# Walking Through Nanobody Mutations against a Primosomal Protein N Domain

The target is the primosomal protein N C-terminal domain-containing protein from an Acidobacteriota bacterium; the sequence used may be one domain of it.

Target sequence: MHYPPSTALANVIAQHAKLEEAARVATEIGKFLERLDAPEQRIKVLGPTPAPLARIEGRYRIQFLLKSISRARLHEVLRRLADECDRQGIPPQSVMIDMDPVSIM

Starting nanobody, the first parent sequence, with residues numbered sequentially along the chain: QVQLVESGGGLVQVGGSLRLSCVVSGSISDINYIGWYRQAPGKRREMVADILGGGFTIYAGSVKGRFTISRDNAKKTSYLQMNNVKPEDTGVYYCRLNLERDYWGQGTQVTVSS

Here is the predicted structure of the unmutated complex.
Amino acid sequence: MHYPPSTALANVIAQHAKLEEAARVATEIGKFLERLDAPEQRIKVLGPTPAPLARIEGRYRIQFLLKSISRARLHEVLRRLADECDRQGIPPQSVMIDMDPVSIM
Amino acid sequence: QVQLVESGGGLVQVGGSLRLSCVVSGSISDINYIGWYRQAPGKRREMVADILGGGFTIYAGSVKGRFTISRDNAKKTSYLQMNNVKPEDTGVYYCRLNLERDYWGQGTQVTVSS
Repeated sequence: MHYPPSTALANVIAQHAKLEEAARVATEIGKFLERLDAPEQRIKVLGPTPAPLARIEGRYRIQFLLKSISRARLHEVLRRLADECDRQGIPPQSVMIDMDPVSIM
Repeated sequence: QVQLVESGGGLVQVGGSLRLSCVVSGSISDINYIGWYRQAPGKRREMVADILGGGFTIYAGSVKGRFTISRDNAKKTSYLQMNNVKPEDTGVYYCRLNLERDYWGQGTQVTVSS
């Protein structure tokens, strides 16, 4: 079994002070990720779920966790996700993206 | 023709801070897709941080909370602020601009000493 060093993880969190806006951002992220849930992409998507700390500093947080055996492919997927969020007019403070997070928050 | 030049590397004590710069020159209008990578002796080059269109950022977990990537499009310059550095941060730091092809700088050495 290969834990963190041999399996790449990414934490993607939709966040906003208003629940409906956090949910809207999460919906857009989810739509993008559905297009990537093909076998040849080799990306496993978990979520959306309320993040372990569902509200931090008055912000609602909805989490996706992405897993891949290819760190490079996961990084490229995250870059494409960020580009899509930008095209949708989603501000960067509404989306947190971490590769190989130290903690899943 | 596009050129990337890193600077700001050097010797820094464990727990210290260092700021790297990457100046991009040539026939380009912006640096919306620029990132930082590093390579330690005997290891693969690894992603450190990206800054993308709209200001979205991606960090490697090993540097999140300690490093901050930024850019100044008017100066065509990206910065990597390195705080609370660790011995593991030792390596050659490269900037990368991803356009129609990848452009890489020559790199700047960062050495973290105890």

The structures and binding effects described here are all computed: plausible estimates from structure prediction, not laboratory measurements.

## Asp50→Gly, Ile58→Val and Tyr59→Trp

This mutant changed three CDR2 residues. In the parent sequence, Asp50 hydrogen-bonded to target His75 and formed a salt bridge with target Arg79. Ile58 packed against Leu78, Arg79 and Ile97, while Tyr59 paired backbone to backbone with Met99. Together, the mutations were predicted to make binding worse, so the parent was kept. The nanobody settled in a different pose: Gly50 had no steady contact, Val58 packed against Leu19 and Ile62, and Trp59 only grazed Leu19 and Tyr60. Losing the charge at position 50 may have contributed, but the three effects cannot be separated.

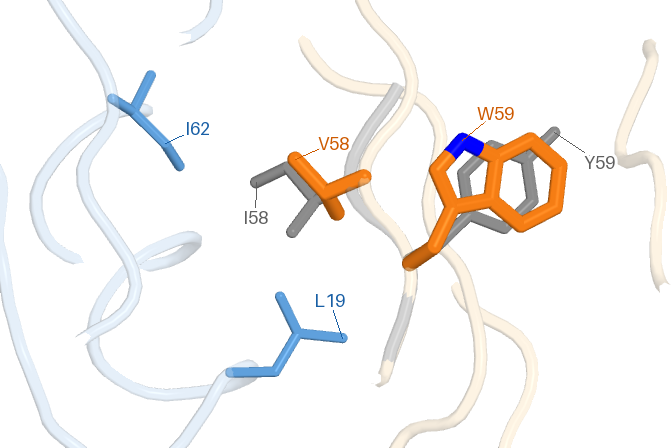
Ile58→Val and Tyr59→Trp near target residues Leu19 and Ile62, with the old side chains in gray, the new ones in orange and the target's residues in blue. These views use one predicted model apiece and draw its polar contacts as dashes; the discussion ignores those that don't recur across predictions.

## Gly55→Lys

Gly55, also in CDR2, made only slight contact with target Pro92. The mutation gave this spot a long, positively charged side chain. The mutant was computed to be strongly unfavorable, and the parent sequence stayed in place. The model did not settle on a reliable position for Lys55, so no new contacts can be read. A likely reason is bulk: glycine has no side chain, and lysine needs space that may not exist beside Pro92.

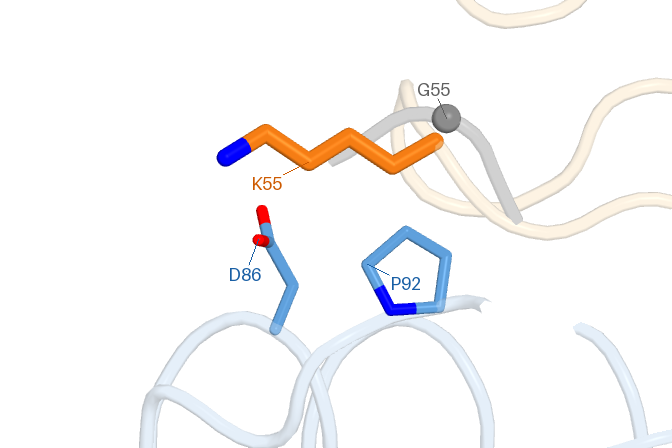
Gly55→Lys, with target residues Asp86 and Pro92.

## Ile58→Pro

Here Ile58 was changed alone. Its greasy side chain packed against Leu78, Arg79 and Ile97 of the target. Predicted affinity fell sharply, and the parent was retained. Pro58 could not be placed with confidence. Proline is rigid and smaller than isoleucine, so it probably disturbed the local backbone as well as the packing.

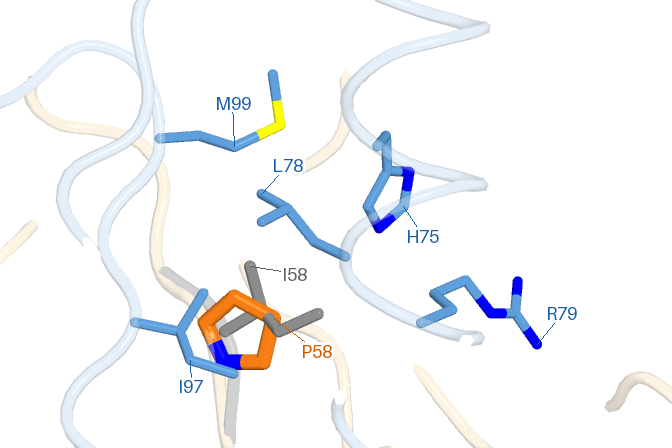
Ile58→Pro laid onto the earlier design's pose, with target residues His75, Leu78, Arg79, Ile97 and Met99.

## Gly54→Glu

Gly54 sits in CDR2, lightly touching target Asp86 and Pro92. The mutation introduced a negatively charged side chain. It was predicted to destabilize the complex, and the parent sequence was not replaced. The backbone of Glu54 hydrogen-bonded to Asp86, but its side chain brought a second negative charge close to that residue, and Asp50 lost its salt bridge with Arg79. Added bulk, perhaps aggravated by charge repulsion, is a reasonable explanation.

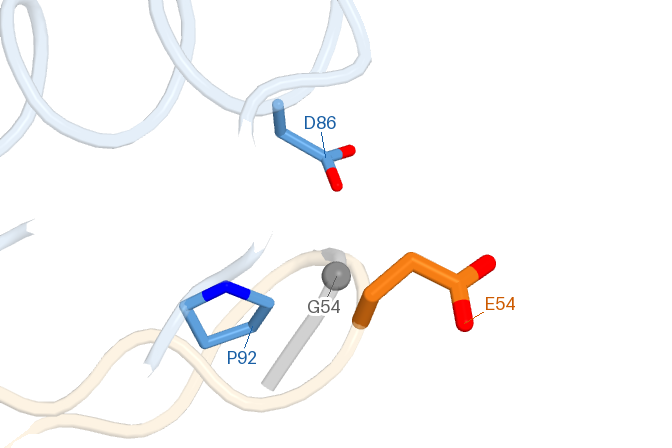
Gly54→Glu, with target residues Asp86 and Pro92.

## Phe56→Leu

Phe56, in CDR2, packed against a broad patch of the target: Ala82, Cys85, Asp86, Pro91, Pro92 and Val95. Leucine is also hydrophobic, but smaller and without an aromatic ring. Predicted binding was greatly reduced, leaving the parent unchanged. Leu56 had no trustworthy placement in the model. Leucine probably fills this patch less well than the broad, flat ring.

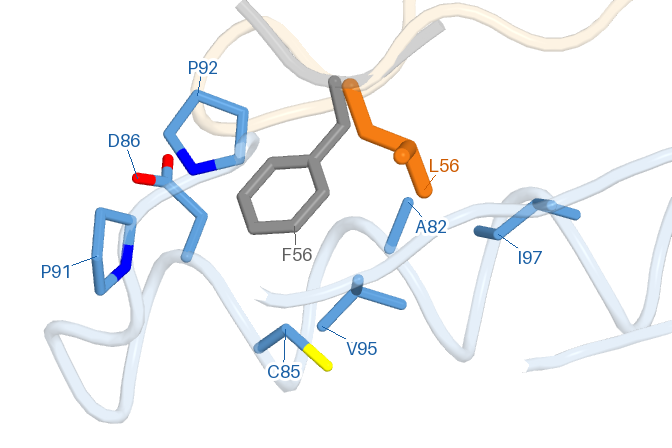
Phe56→Leu laid onto the earlier design's pose, with target residues Ala82, Cys85, Asp86, Pro91, Pro92, Val95 and Ile97.

## Gly54→Thr

Position 54 was mutated again, this time to a small, uncharged, polar residue. The glycine it replaced still made only light contact with Asp86 and Pro92. The mutant was predicted to bind worse, and the parent sequence carried on. Thr54 did gain a hydrogen bond to Asp86, yet that did not rescue the prediction. Because this side chain has no charge, repulsion cannot be the whole story at position 54; limited room for any side chain fits both mutants.

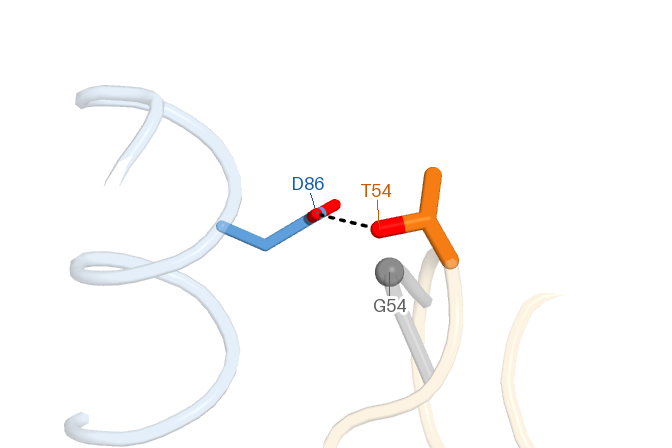
Gly54→Thr, with target residue Asp86.

## Leu52→Phe, Gly53→Pro and Gly55→Ser

Three CDR2 mutations were combined here. Leu52 packed against target Arg79 and Ala82, while Gly53 and Gly55 lightly touched Asp86 and Pro92, respectively. The combination was computed to be highly unfavorable, so the parent remained. None of the three new residues had a dependable position. Replacing two flexible glycines, one of them with rigid proline, may have reshaped the loop, but no single mutation can be blamed.

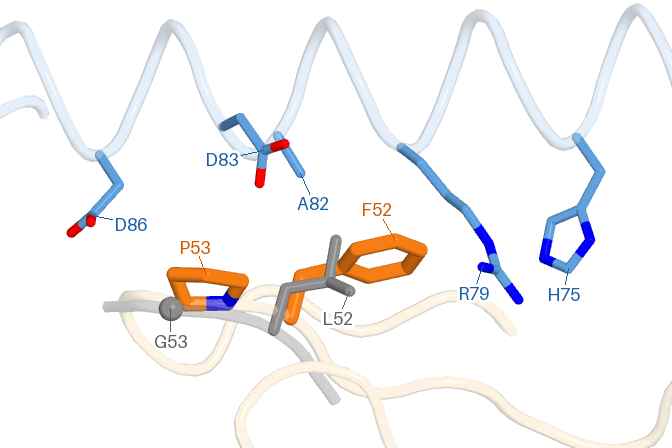
Leu52→Phe and Gly53→Pro, with target residues His75, Arg79, Ala82, Asp83 and Asp86.

## Tyr33→Val

Tyr33 lies in CDR1, where it made slight contact with target Arg79 and Asp83. The mutation exchanged a large aromatic residue for a small hydrophobic one. Predicted binding was improved, and this mutant became the new parent sequence. Val33 still touched Arg79 lightly but no longer reached Asp83. The contacts do not explain the gain; they show only that tyrosine had little to lose here.

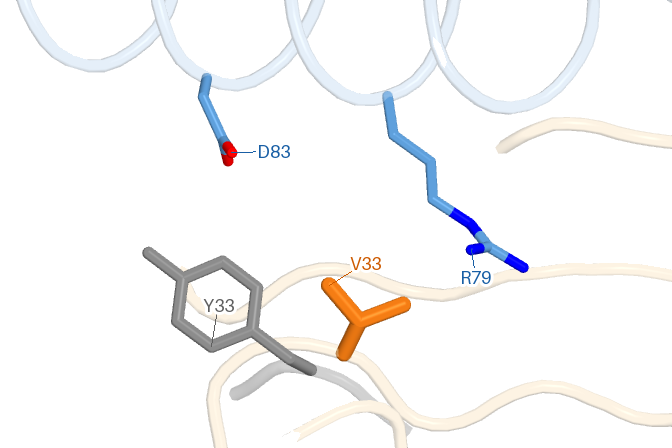
Tyr33→Val, with target residues Arg79 and Asp83.

## Phe56→Tyr

In the new parent, Phe56 packed against the same six target residues as before. Tyrosine keeps the ring and adds a hydroxyl group. The mutant was predicted to bind far worse, and the parent was kept. Tyr56 held most of the packing, though not that with Pro91, and its side chain hydrogen-bonded to the backbone of Cys85, Asp86 and Ile90. Elsewhere, Leu52 lost its packing on Ala82, and Tyr59 lost a backbone hydrogen bond with Ile97. The added polar group probably suits this largely hydrophobic patch poorly.

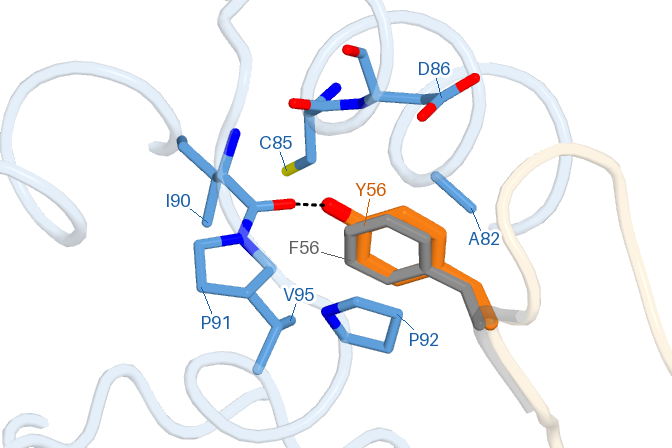
Phe56→Tyr, with target residues Ala82, Cys85, Asp86, Ile90, Pro91, Pro92 and Val95.

## Asp50→Asn

Asp50 hydrogen-bonded to His75 and formed a salt bridge with Arg79. Asparagine is nearly the same size but uncharged, making this a focused test of the negative charge. Predicted affinity fell by a large margin, and the parent sequence stood. Asn50 was not placed reliably. The likely cause is the lost charge, since asparagine cannot form a salt bridge with Arg79.

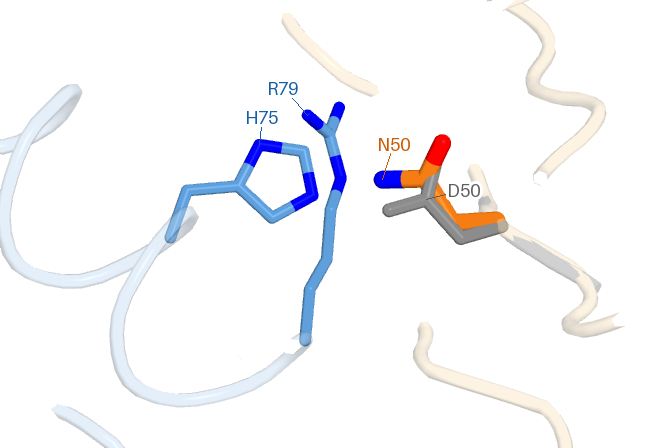
Asp50→Asn laid onto the earlier design's pose, with target residues His75 and Arg79.

## Gly55→Phe

Gly55, still only brushing Pro92, was replaced by a large aromatic residue. This was predicted to destabilize the complex severely, so the parent did not change. No credible position emerged for Phe55. As with lysine, the side chain's size is the likeliest problem, even though its chemistry is quite different.

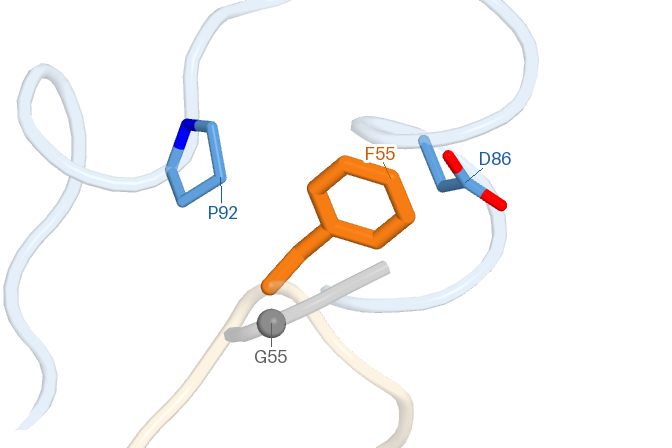
Gly55→Phe, with target residues Asp86 and Pro92.

## Leu52→Tyr

In the current parent, Leu52 packed against Ala82. Tyrosine is bulkier and carries a polar hydroxyl group. The mutant was computed to be strongly unfavorable, and leucine was retained. The model offered no secure placement for Tyr52. A compact hydrophobic side chain probably fits better beside Ala82 than a large aromatic one.

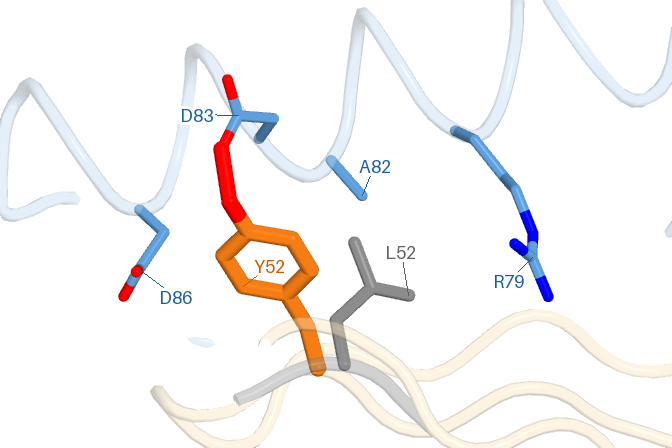
Leu52→Tyr, with target residues Arg79, Ala82, Asp83 and Asp86.

## Gly55→Leu

Leucine now took the place of Gly55, which had only its faint contact with Pro92. Predicted binding was again much reduced, and the parent sequence continued. Leu55 lacked a confident position. It is neither charged nor aromatic, so the shared feature of the lysine, phenylalanine and leucine mutants is a sizable side chain where glycine had none.

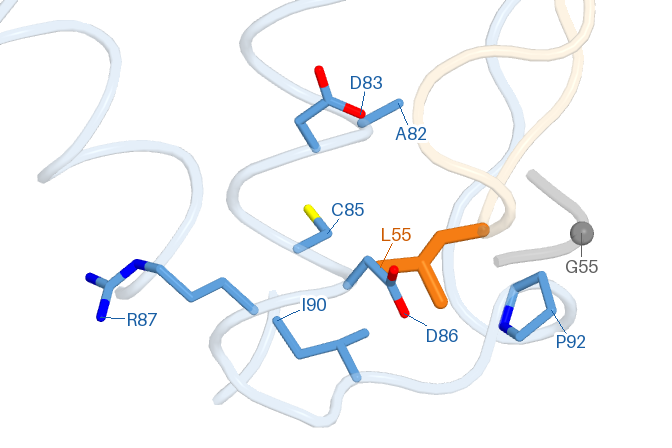
Gly55→Leu laid onto the earlier design's pose, with target residues Ala82, Asp83, Cys85, Asp86, Arg87, Ile90 and Pro92.

## Gly53→Arg

In this parent, Gly53 made no steady contact with the target. The mutation placed a long, positively charged side chain there. The mutant was predicted to bind better and became the parent sequence. Arg53 itself made no steady contact either, but Asp50 now packed against His75 and Leu52 against Asp83. The benefit may therefore be indirect, though the contacts do not establish how it arose.

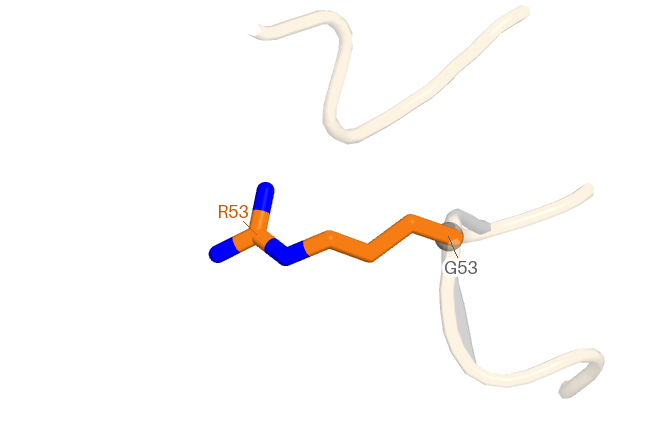
Gly53→Arg, with no target residue close enough to be drawn.

## Asp50→Glu, Thr57→Arg and Tyr59→Gly

This mutant combined three CDR2 mutations. Asp50 hydrogen-bonded to and packed against His75, and formed a salt bridge with Arg79. Thr57 lightly touched Ile97, while Tyr59 made backbone hydrogen bonds with Ile97 and Met99. Together, the mutations were predicted to stabilize the complex, giving a new parent. Glu50 kept the hydrogen bond and salt bridge, Arg57 still only touched Ile97, and Gly59 preserved both backbone pairings. Nearby, Asn32 gained a hydrogen bond to Asp83, and Leu52 shifted its packing from Asp83 to Arg79, while Lys64 came close to the like-charged Arg61. Keeping the negative charge at position 50 probably helped preserve binding, but the improvement belongs to the set.

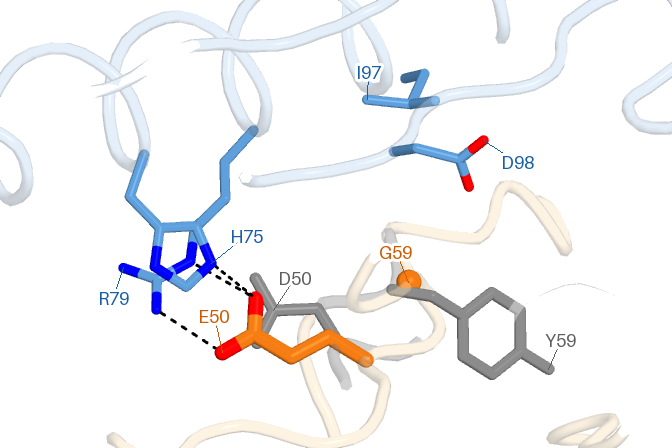
Asp50→Glu and Tyr59→Gly, with target residues His75, Arg79, Ile97 and Asp98.

## Gly54→Arg, Arg57→Gly and Gly59→Arg

Gly54 lightly touched Asp86 and Pro92, Arg57 touched Ile97, and Gly59 held its backbone pairings with Ile97 and Met99. All three were mutated together. The mutant was predicted to bind far worse, and the parent was retained. This happened despite new salt bridges from Arg54 to Asp86 and from Arg59 to Asp98, with the backbone pairings intact. Leu52 lost its packing on Arg79. Crowding at position 54 is one possible reason, but the combination hides each mutation's share.

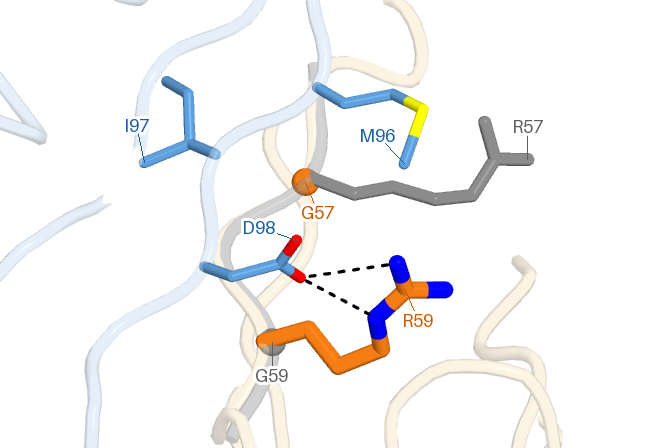
Gly59→Arg and Arg57→Gly, with target residues Met96, Ile97 and Asp98.

## Arg57→Ile

Arg57 made only light contact with Ile97. Isoleucine removed its charge and offered a hydrophobic side chain instead. Predicted binding was essentially unchanged, so the parent sequence was kept. Ile57 touched Ile97 just as lightly; Ile58 gained packing on His75, while Leu52 lost its packing on Arg79. With so little contact at position 57, the side chain's character probably matters little.

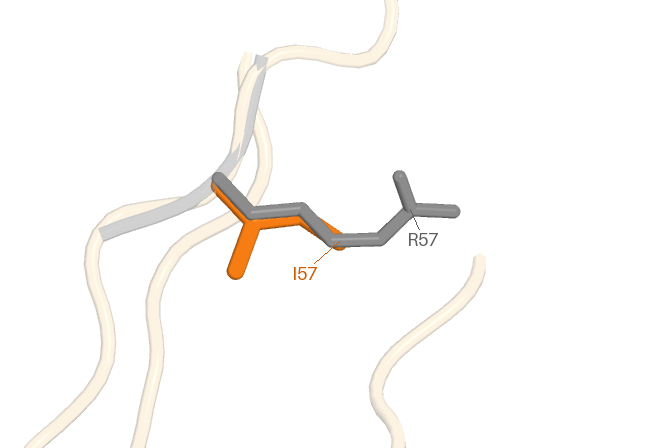
Arg57→Ile, with no target residue close enough to be drawn.

## The Overall Best Design

The best design was the mutant carrying Asp50→Glu, Thr57→Arg and Tyr59→Gly on top of Tyr33→Val and Gly53→Arg. It was predicted to bind far better than the starting nanobody.

Final sequence: QVQLVESGGGLVQVGGSLRLSCVVSGSISDINVIGWYRQAPGKRREMVAEILRGGFRIGAGSVKGRFTISRDNAKKTSYLQMNNVKPEDTGVYYCRLNLERDYWGQGTQVTVSS

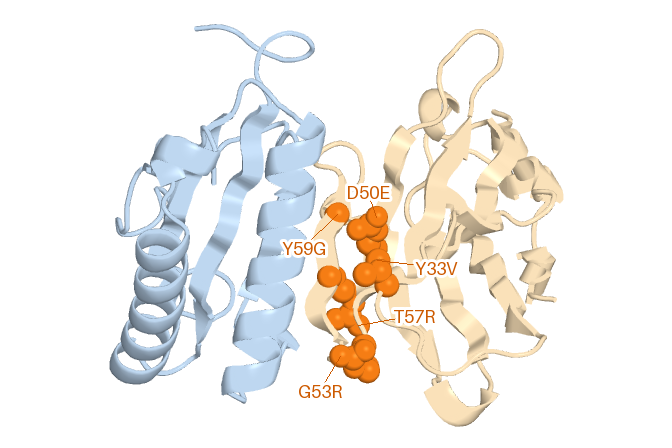
The whole final complex, with the target in pale blue, the nanobody in pale orange and the side chains that differ from the start shown as orange spheres.

## What This Target Wants from a Binder

The predictions favor a negatively charged residue at position 50, facing target His75 and Arg79; glutamate worked within a favorable combination, whereas uncharged asparagine did not. Position 56 calls for phenylalanine against the patch from Ala82 to Val95: leucine lacked the ring, and tyrosine added polarity. Leucine at 52 and isoleucine at 58 supply further hydrophobic packing. Tyrosine at 52 and proline at 58 are best avoided.

Glycine is favored at 54 and 55. Every replacement tried there was unfavorable, although some came in combinations, and new hydrogen bonds or salt bridges at 54 did not compensate. Position 53 is different: arginine was favorable there without touching the target. Valine suited position 33, and position 57 tolerated either arginine or isoleucine. At 59, the backbone pairing with the target's strand matters more clearly than any side chain, and glycine preserved it. Met47, Gly61 and Lys64 also contribute contacts, but they were never mutated, so their importance remains untested.